The starting design is a nanobody that lies across the strand and helix surfaces of a type II toxin-antitoxin system toxin of the RelE/ParE family.

Target sequence: MNQITFTRRALRDIKKLSLESQHRTELTIDALFDDVRAGDSLHGKWEGYWKLRAGDYRIIYLIKDESHVEIQYVRHRRKAYQRR

Starting nanobody: QVQLVESGGGLVQPGGSLRLSCAASRSIDEINNVGWYRQAPGKERESVASHLGLGFTKYADSVKGRFTISRDNAKNTVYLQMNSLKPEDTAVYYCTTYDSDTSSNSWGQGTQVTVSS

Predicted complex (target, then binder):
């Protein structure tokens, strides 16, 4: 099974969510254990990034290698692609 | 740098149990991913169990329902409870942590588990 890791930013973002949203995030990232490409690839200025959808939130991640995914941050869908 | 020392391996009969411990040289908190890997002679190292930050856990299919990873952050210790052991569980078991700031894993030296009739 693949390695899933978190940036410090991602951990802070998840901890700010309700417990229900944290649980939904856990269930959503579970697919990455089997498939680093389970999300959707992003394009344009986000080229190289990937996303998963967890309710109103987007989980933004990078594929570090074919067996390792790093969660970069989690943001509300309306803000997930903003610069800061 | 975190140094990791595994213990609790040994020789056990099929159907037996062992509890592995992994002592860390400094704090392992919710920001470090921890895990157990194993390597049998002549085989590639494989992931056995992961304990993500926030208390999330995941197991390899071959050990699901038999093995349980846990950690005690106050004691800087990671555990692997292994039940219903089989000969195919024979391997050296390694604990790991991941530091997102350095993008690197730390590994212990391993502990031998041998399951034989």
């Amino acid at each position: 099974m693949n390695q899933i890791t978190f940036t410090r930013r991602a951990l802070r973002d998840i901890k700010k969510l309700s417990l229900e949203s944290q649980h939904r995030t856990e269930l959503t990232i579970d697919a990455l254990f089997d498939d680093v490409r389970a999300g959707d690839s992003l394009h344009g200025k986000w080229e190289g990034y990937w996303k998963l959808r967890a309710g109103d939130y987007r989980i933004i991640y990078l594929i570090k290698d074919e067996s390792h995914v790093e969660i970069q941050y989690v943001r509300h869908r309306r803000k997930a692609y903003q610069r800061r | 740098q975190v140094q990791l020392v595994e213990s609790g391996g040994g020789l056990v009969q099929p159907g037996g149990s062992l509890r592995l411990s992994c002592a860390a040289s400094r704090s392992i908190d919710e920001i470090n991913n921890v895990g157990w890997y194993r390597q049998a002679p002549g085989k590639e190292r494989e992931s056995v169990a992961s304990h993500l930050g926030l208390g999330f856990t995941k197991y390899a299919d071959s050990v699901k329902g038999r093995f349980t990873i846990s950690r005690d952050n106050a004691k800087n210790t990671v555990y692997l409870q292994m039940n219903s052991l089989k000969p195919e569980d024979t391997a050296v078991y390694y604990c790991t942590t991941y530091d997102s700031d350095t993008s690197s894993n730390s590994w212990g030296q391993g502990t031998q588990v041998t399951v034989s009739s």

Residues are numbered sequentially along each chain, not by an antibody scheme. Every structure and binding effect here is computed, and none has been measured in a laboratory.

The binder's CDR2 rests on a nonpolar patch formed by the target's Ile4, Phe6, Leu11, Ile14, Ile29 and Phe33. CDR1 and CDR3 hydrogen-bond to the backbone of the target's first strand, and salt bridges link binder Lys58 to target Asp30 and binder Asp101 to target Arg8. Each variant is compared with the baseline, the best design so far, which at first is this nanobody.

We begin in CDR3, with arginine in place of Tyr98 and aspartate in place of Ser100. The tyrosine lies against the target's Thr5 and His68 and hydrogen-bonds to its Glu70, while the serine bonds to the backbone of target Phe6. The predicted interaction loses strength against the baseline. Arg98 keeps only the Thr5 contact, and Asp100 merely grazes target Arg8. Neither new charge finds a salt bridge, which probably leaves the lost hydrogen bonds uncompensated.

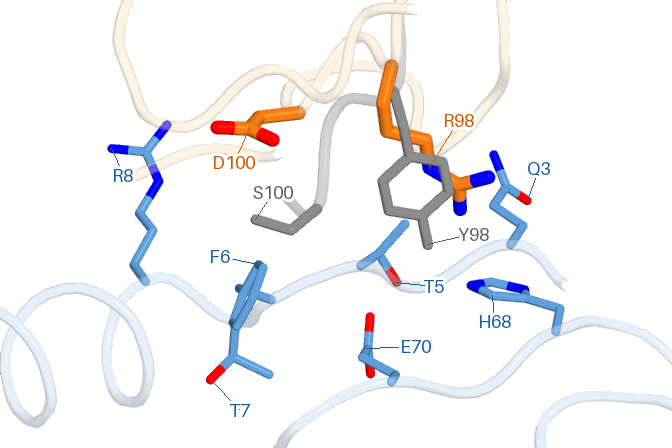
Arginine at 98 and aspartate at 100 near target Thr5, Phe6, Arg8, His68 and Glu70, with old side chains gray, new ones orange and the target's residues blue. Each close-up shows one of several predicted models, with close polar atoms joined by dashes; the text counts only contacts that most of the models share.

The next variant has glutamate in place of Leu54, a CDR2 residue that nestles against the target's Leu11, Ile14 and Lys15. With this substitution, the binder is predicted to hold the target much less firmly. No reliable binding position emerges. Despite the nearby lysine, the site is largely nonpolar, and burying a carboxylate there is likely to be costly.

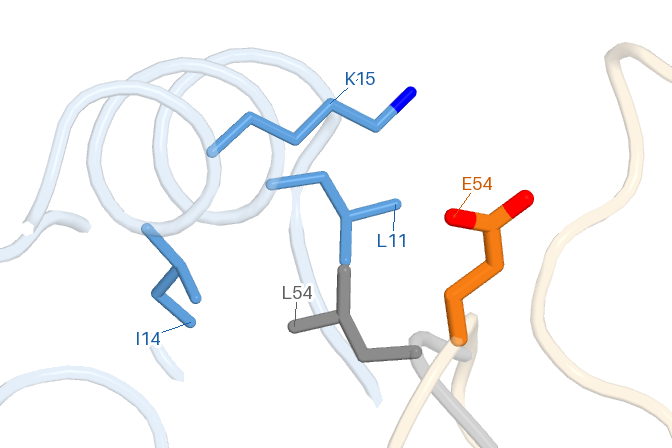
Glutamate in place of Leu54, with target Leu11, Ile14 and Lys15.

Now consider tyrosine in place of Lys58 and phenylalanine in place of Tyr98. The lysine lies along the target's Met1 and Phe33 and pairs with its Asp30, and Tyr98 bonds to target Glu70. The complex is expected to form far less readily, and the model cannot place the binder with confidence. A charge and a hydroxyl disappear together, so their effects cannot be separated.

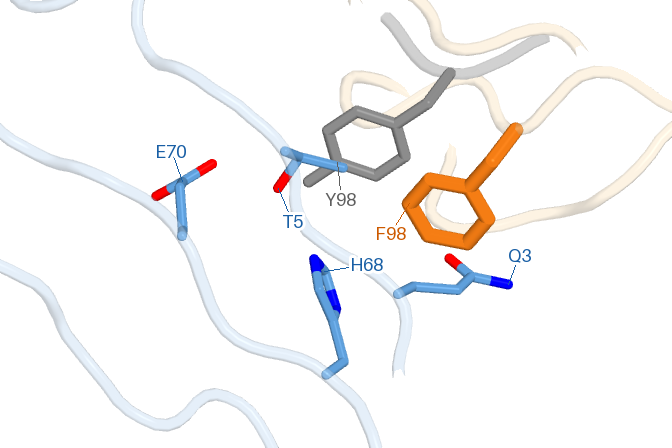
Phenylalanine in place of Tyr98, with target Thr5, His68 and Glu70.

Another pair puts leucine in place of Tyr98, which covers target Thr5 and His68, and tyrosine in place of Asn105, which hydrogen-bonds to target Gln3. Predicted affinity decreases. Leu98 only brushes the target's Gln3 and Thr5, and Tyr105 leans on Gln3 without a hydrogen bond. The binder also shifts, its Leu52 leaving target Phe33, so the disturbance seems to spread beyond CDR3.

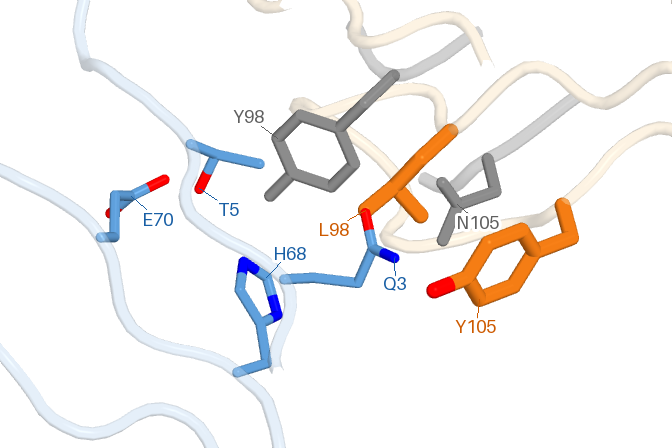
Leucine at 98 and tyrosine at 105, with target Gln3, Thr5, His68 and Glu70.

Take asparagine in place of Phe56 and histidine in place of Tyr98. The CDR2 phenylalanine rests on Glu26 and Ile29 of a target helix, while the tyrosine contacts target Thr5, His68 and Glu70. The modelled interaction loses much of its strength, and the binder's placement becomes uncertain. Both replacements are smaller and more polar, so lost nonpolar contact at either site could be responsible.

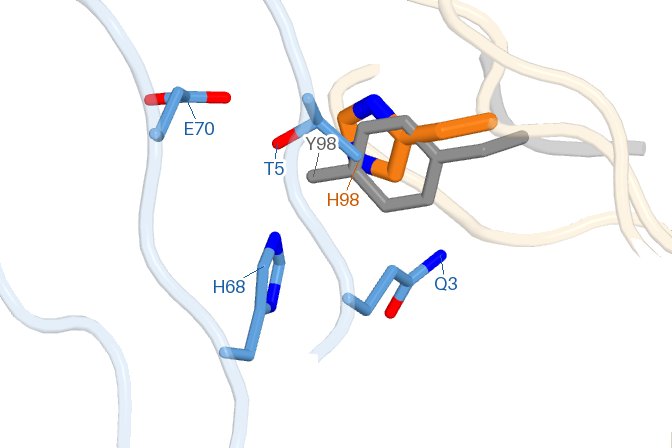
Histidine in place of Tyr98, with target Thr5, His68 and Glu70.

Within CDR2, we try asparagine in place of Ser50, which hardly reaches target Met1, and valine in place of Phe56, the neighbor of target Glu26 and Ile29. This binder is predicted to hold the target less firmly. Asn50 meets target Phe33, and Val56 sits on target Glu26, Leu27 and Asp30. Binder Leu54 moves from target Ile14 toward Gln22 and Glu26, suggesting that the loop trades nonpolar packing for a more polar surface.

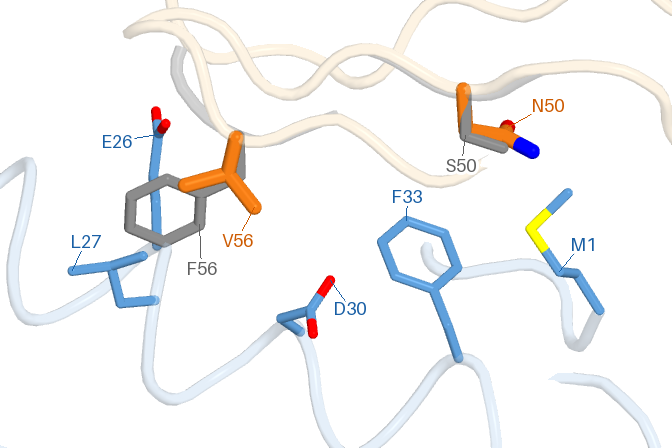
Valine at 56 and asparagine at 50 near target Glu26, Leu27, Asp30 and Phe33, with the old binder superimposed on the new pose.

The following variant combines serine in place of Leu52 with phenylalanine in place of Tyr98. The leucine touches the target's Ile4, Phe6 and Phe33, and the tyrosine's hydroxyl reaches its Glu70. Computation suggests that the complex forms much less readily, with no dependable arrangement of the two chains. A hydroxyl may be unwelcome in the nonpolar patch, though the change at 98 could also contribute.

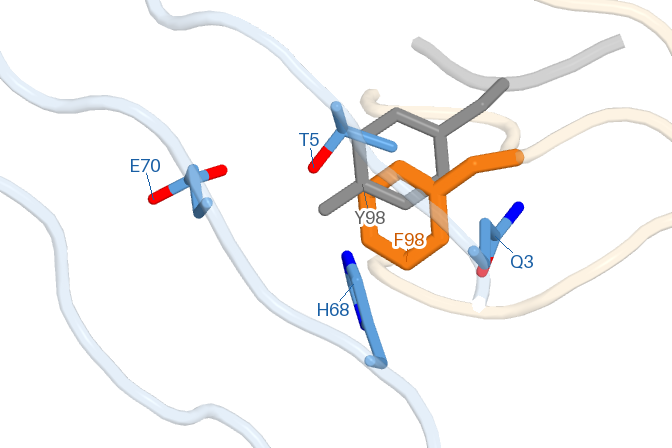
Phenylalanine in place of Tyr98, beside target Gln3, Thr5, His68 and Glu70.

Next come arginine in place of Leu52, on that same patch, and phenylalanine in place of Tyr59, which scarcely meets target Met1. The variant's computed affinity decreases. Arg52 lies on target Phe6 and Phe33 and pairs with Glu26 and Asp30, while Phe59 stays peripheral. Binder Lys58 loses its own bridge to Asp30, so the arginine may be displacing an existing interaction as it adds new ones.

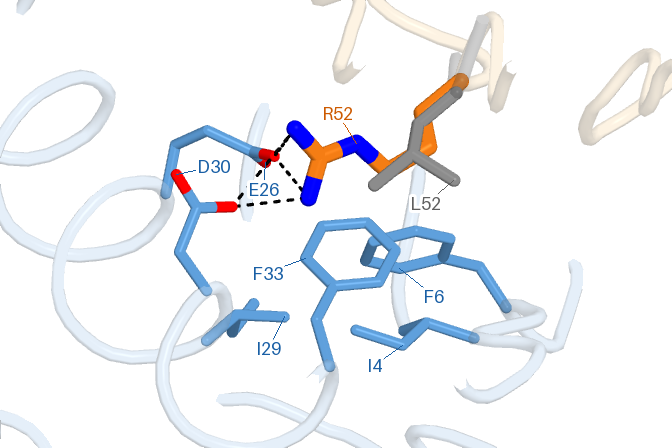
Arginine in place of Leu52, with target Phe6, Glu26, Asp30 and Phe33.

A single substitution puts tryptophan in place of Lys58, the partner of target Met1, Phe33 and Asp30. The predicted interaction is far weaker than the baseline's, and no convincing complex is found. Tryptophan offers ample nonpolar surface, but it cannot form the salt bridge, and its rigid ring may not fit where a flexible chain does.

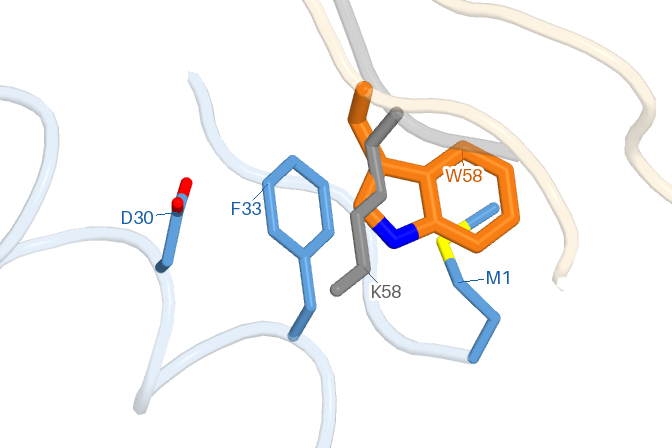
Tryptophan in place of Lys58, with target Met1, Asp30 and Phe33.

We turn to threonine in place of Asn33 and alanine in place of Leu52. The CDR1 asparagine bonds to the backbone of target Ile4 and touches Thr5, and the leucine spans target Ile4, Phe6 and Phe33. With this pair, the binder is predicted to hold the target more firmly, and the variant becomes the baseline. Thr33 stays on target Thr5, and Ala52 touches only target Phe6. Binder Ser100 gains a hydrogen bond to target Glu70, while binder Asn105 loses its bond to Gln3. Smaller side chains may let the loops settle better, but neither substitution can be credited alone.

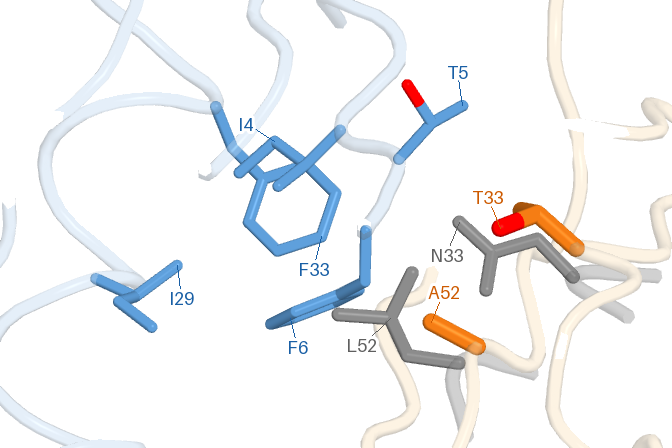
Alanine at 52 and threonine at 33, with target Ile4, Thr5, Phe6 and Phe33.

On this background, we put leucine in place of Phe56, now against target Phe6 and Glu26, and valine in place of Tyr59, at the fringe near target Met1. The complex is expected to form more readily, and both substitutions join the baseline. Leu56 fits among the target's Ile4, Ile29 and Phe33, whereas Val59 remains marginal. Binder Leu54 adds contacts with target Phe6 and Glu26, and binder Lys58 also pairs with target Asp34. Better filling of the nonpolar patch is a plausible reason.

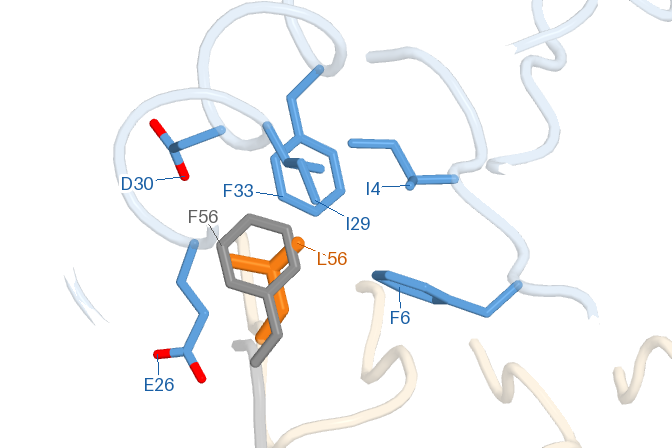
Leucine in place of Phe56, with target Ile4, Phe6, Ile29 and Phe33.

In CDR1, consider valine in place of Ile31, which now leans on target Arg8. Predicted affinity is maintained, and the baseline stands. Valine keeps that contact, so the extra carbon appears dispensable. A new salt bridge from binder Asp29 to Arg8 brings no clear advantage.

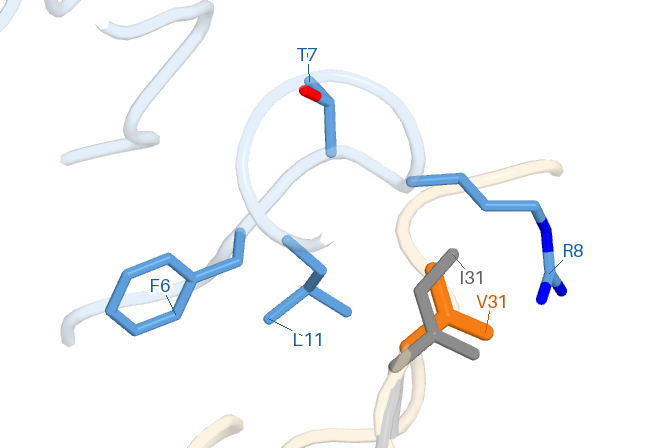
Valine in place of Ile31, with target Arg8 and Leu11.

Another variant has alanine in place of Leu56 and lysine in place of Asp101. The leucine contacts target Ile4, Ile29 and Phe33, and the aspartate pairs with target Arg8. The computed interaction loses a great deal of strength. Ala56 reaches only Phe33, Lys101 finds no lasting partner, and binder Ser100 loses both hydrogen bonds. Reduced packing and a positive charge near Arg8 could each contribute.

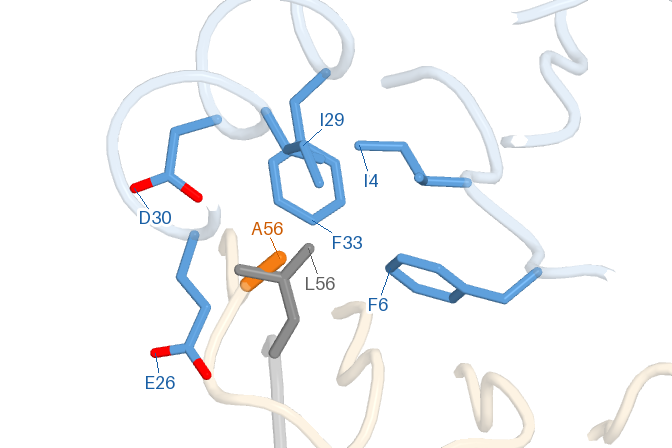
Alanine in place of Leu56, with target Ile4, Ile29 and Phe33.

Now take isoleucine in place of Thr57, which skims target Asp30 and Phe33, and proline in place of Lys58, which bridges to target Asp30 and Asp34. The binder is predicted to hold the target far less firmly. Ile57 makes no persistent contact, and Pro58 still touches target Met1 and Phe33 but cannot pair with the aspartates. Losing the charge probably matters, and proline may also distort the backbone.

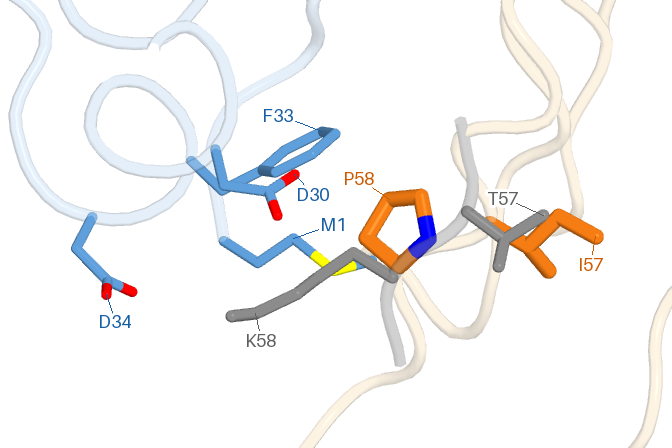
Proline at 58 and isoleucine at 57, with target Met1, Asp30, Phe33 and Asp34.

We then try leucine in place of Gly53, which lightly touches target Phe6 and Leu11, and proline in place of Tyr98, which rests on target Thr5 and His68. The complex is expected to form much less readily. Leu53 does pack against Phe6 and Leu11, but Pro98 contacts only target Gln3, and CDR1 loses contacts with target Thr5, Arg8 and Lys15. Added bulk or a constrained backbone may be pushing the loops out of position.

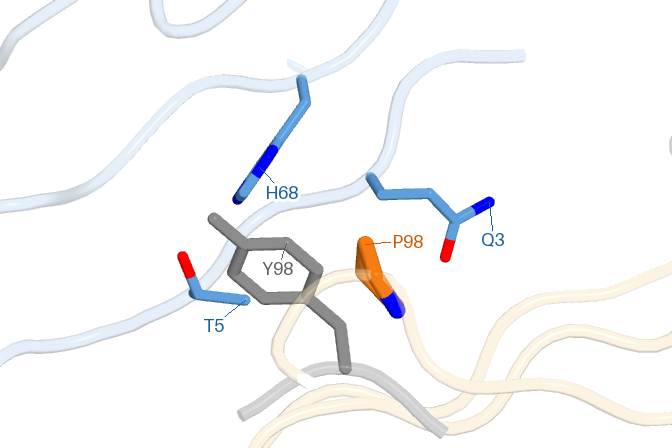
Proline in place of Tyr98 near target Gln3, Thr5 and His68, with the old binder superimposed on the new pose.

Consider arginine in place of Lys58, which lies on target Met1 and Phe33 and pairs with both nearby aspartates. Modelled affinity is maintained, and lysine stays in the baseline. Arginine reproduces all these contacts. Set beside tyrosine, tryptophan and proline, it suggests that the position needs a long, flexible chain ending in a positive charge.

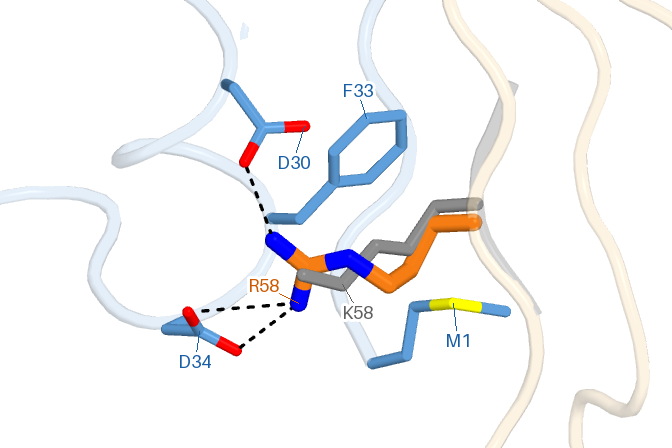
Arginine in place of Lys58, with target Met1, Asp30, Phe33 and Asp34.

Back in CDR3, we put glutamine in place of Asn105, which in this baseline only grazes target Gln3. The predicted interaction gains strength, and glutamine is carried forward. Gln105 hydrogen-bonds to Gln3, probably because one more methylene brings the amide within reach.

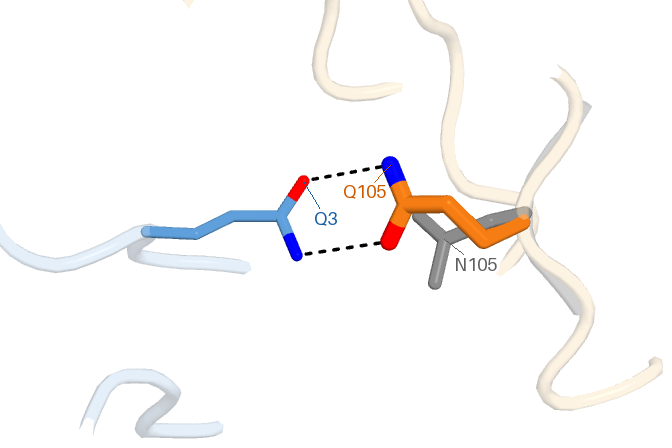
Glutamine in place of Asn105, with target Gln3.

Nearby, a variant has aspartate in place of Ser103, which makes only glancing contact with target Lys64. The binder is predicted to hold the target about as firmly, so serine stays. Asp103 forms a salt bridge with Lys64 but also approaches target Glu70, and the attraction and repulsion may cancel.

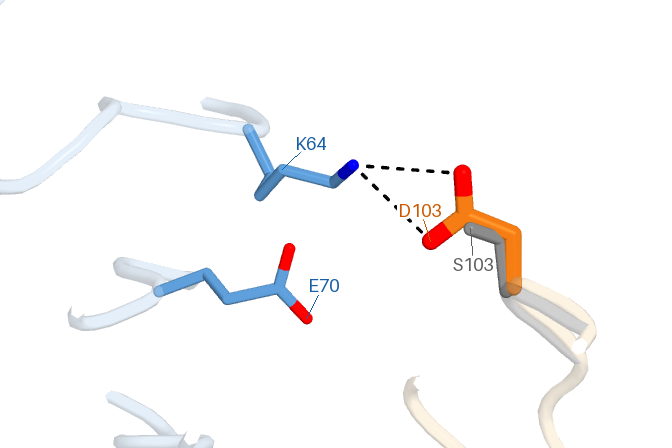
Aspartate in place of Ser103, with target Lys64 and Glu70.

We also combine valine in place of Ile31, beside target Arg8, with aspartate in place of Ser103, near target Lys64. The complex is expected to form about as readily, and neither substitution is kept. Val31 touches target Arg8 and Leu11, while Asp103 again sits near opposite charges. The two seem as neutral together as apart.

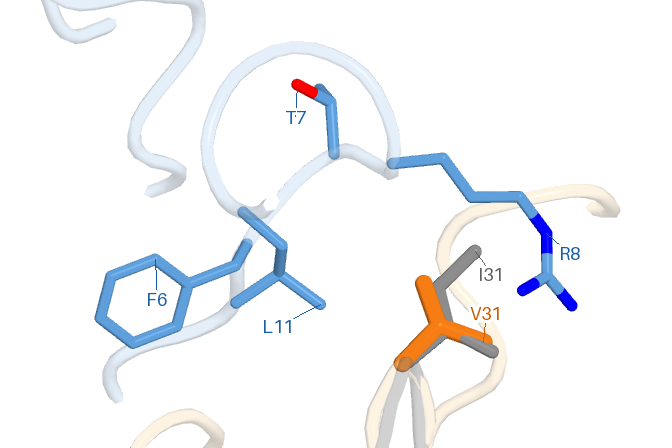
Valine in place of Ile31, beside target Phe6, Thr7, Arg8 and Leu11.

The best design overall therefore carries Thr33, Ala52, Leu56, Val59 and Gln105. It is predicted to bind far better than the starting nanobody, with a confidently modelled interface.

Final nanobody: QVQLVESGGGLVQPGGSLRLSCAASRSIDEINTVGWYRQAPGKERESVASHAGLGLTKVADSVKGRFTISRDNAKNTVYLQMNSLKPEDTAVYYCTTYDSDTSSQSWGQGTQVTVSS

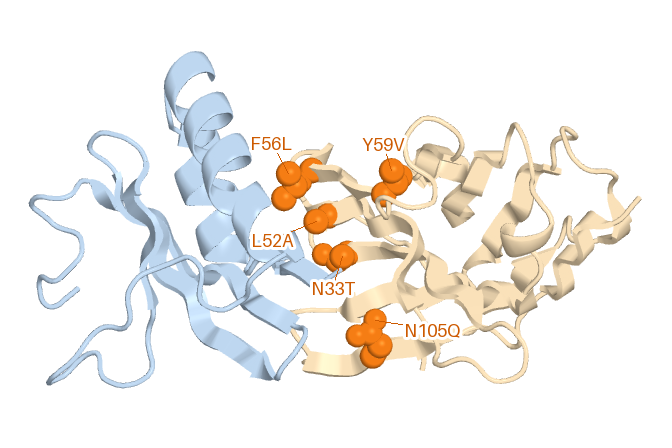
The whole final complex, with the target pale blue, the binder pale orange and side chains that differ from the start as orange spheres.

For this target, the predictions favor a nonpolar CDR2 of carefully matched size. Binder Leu54 covers the target's Phe6, Leu11, Ile14 and Lys15, and Leu56 fits against its Phe6, Ile29 and Phe33. Alanine suffices at 52, at least alongside Thr33. Binder position 58 favors lysine or arginine, lying along target Phe33 to reach Asp30.

Along the target's strands, the predictions favor hydrogen bonds from binder Thr33 and Ser100 to the backbone, and from binder Gln105 to target Gln3. Binder Tyr98 is best kept on target Thr5 and His68, since every variant replacing it fares worse, though always with a second substitution present. Acidic binder residues at 29, 30 and 101 complement the target's Arg8 and Lys15, while positions 31 and 103 tolerate modest changes. The predictions disfavor charged or polar groups in the nonpolar patch, loss of the positive charge at 58, and new salt bridges that displace existing ones.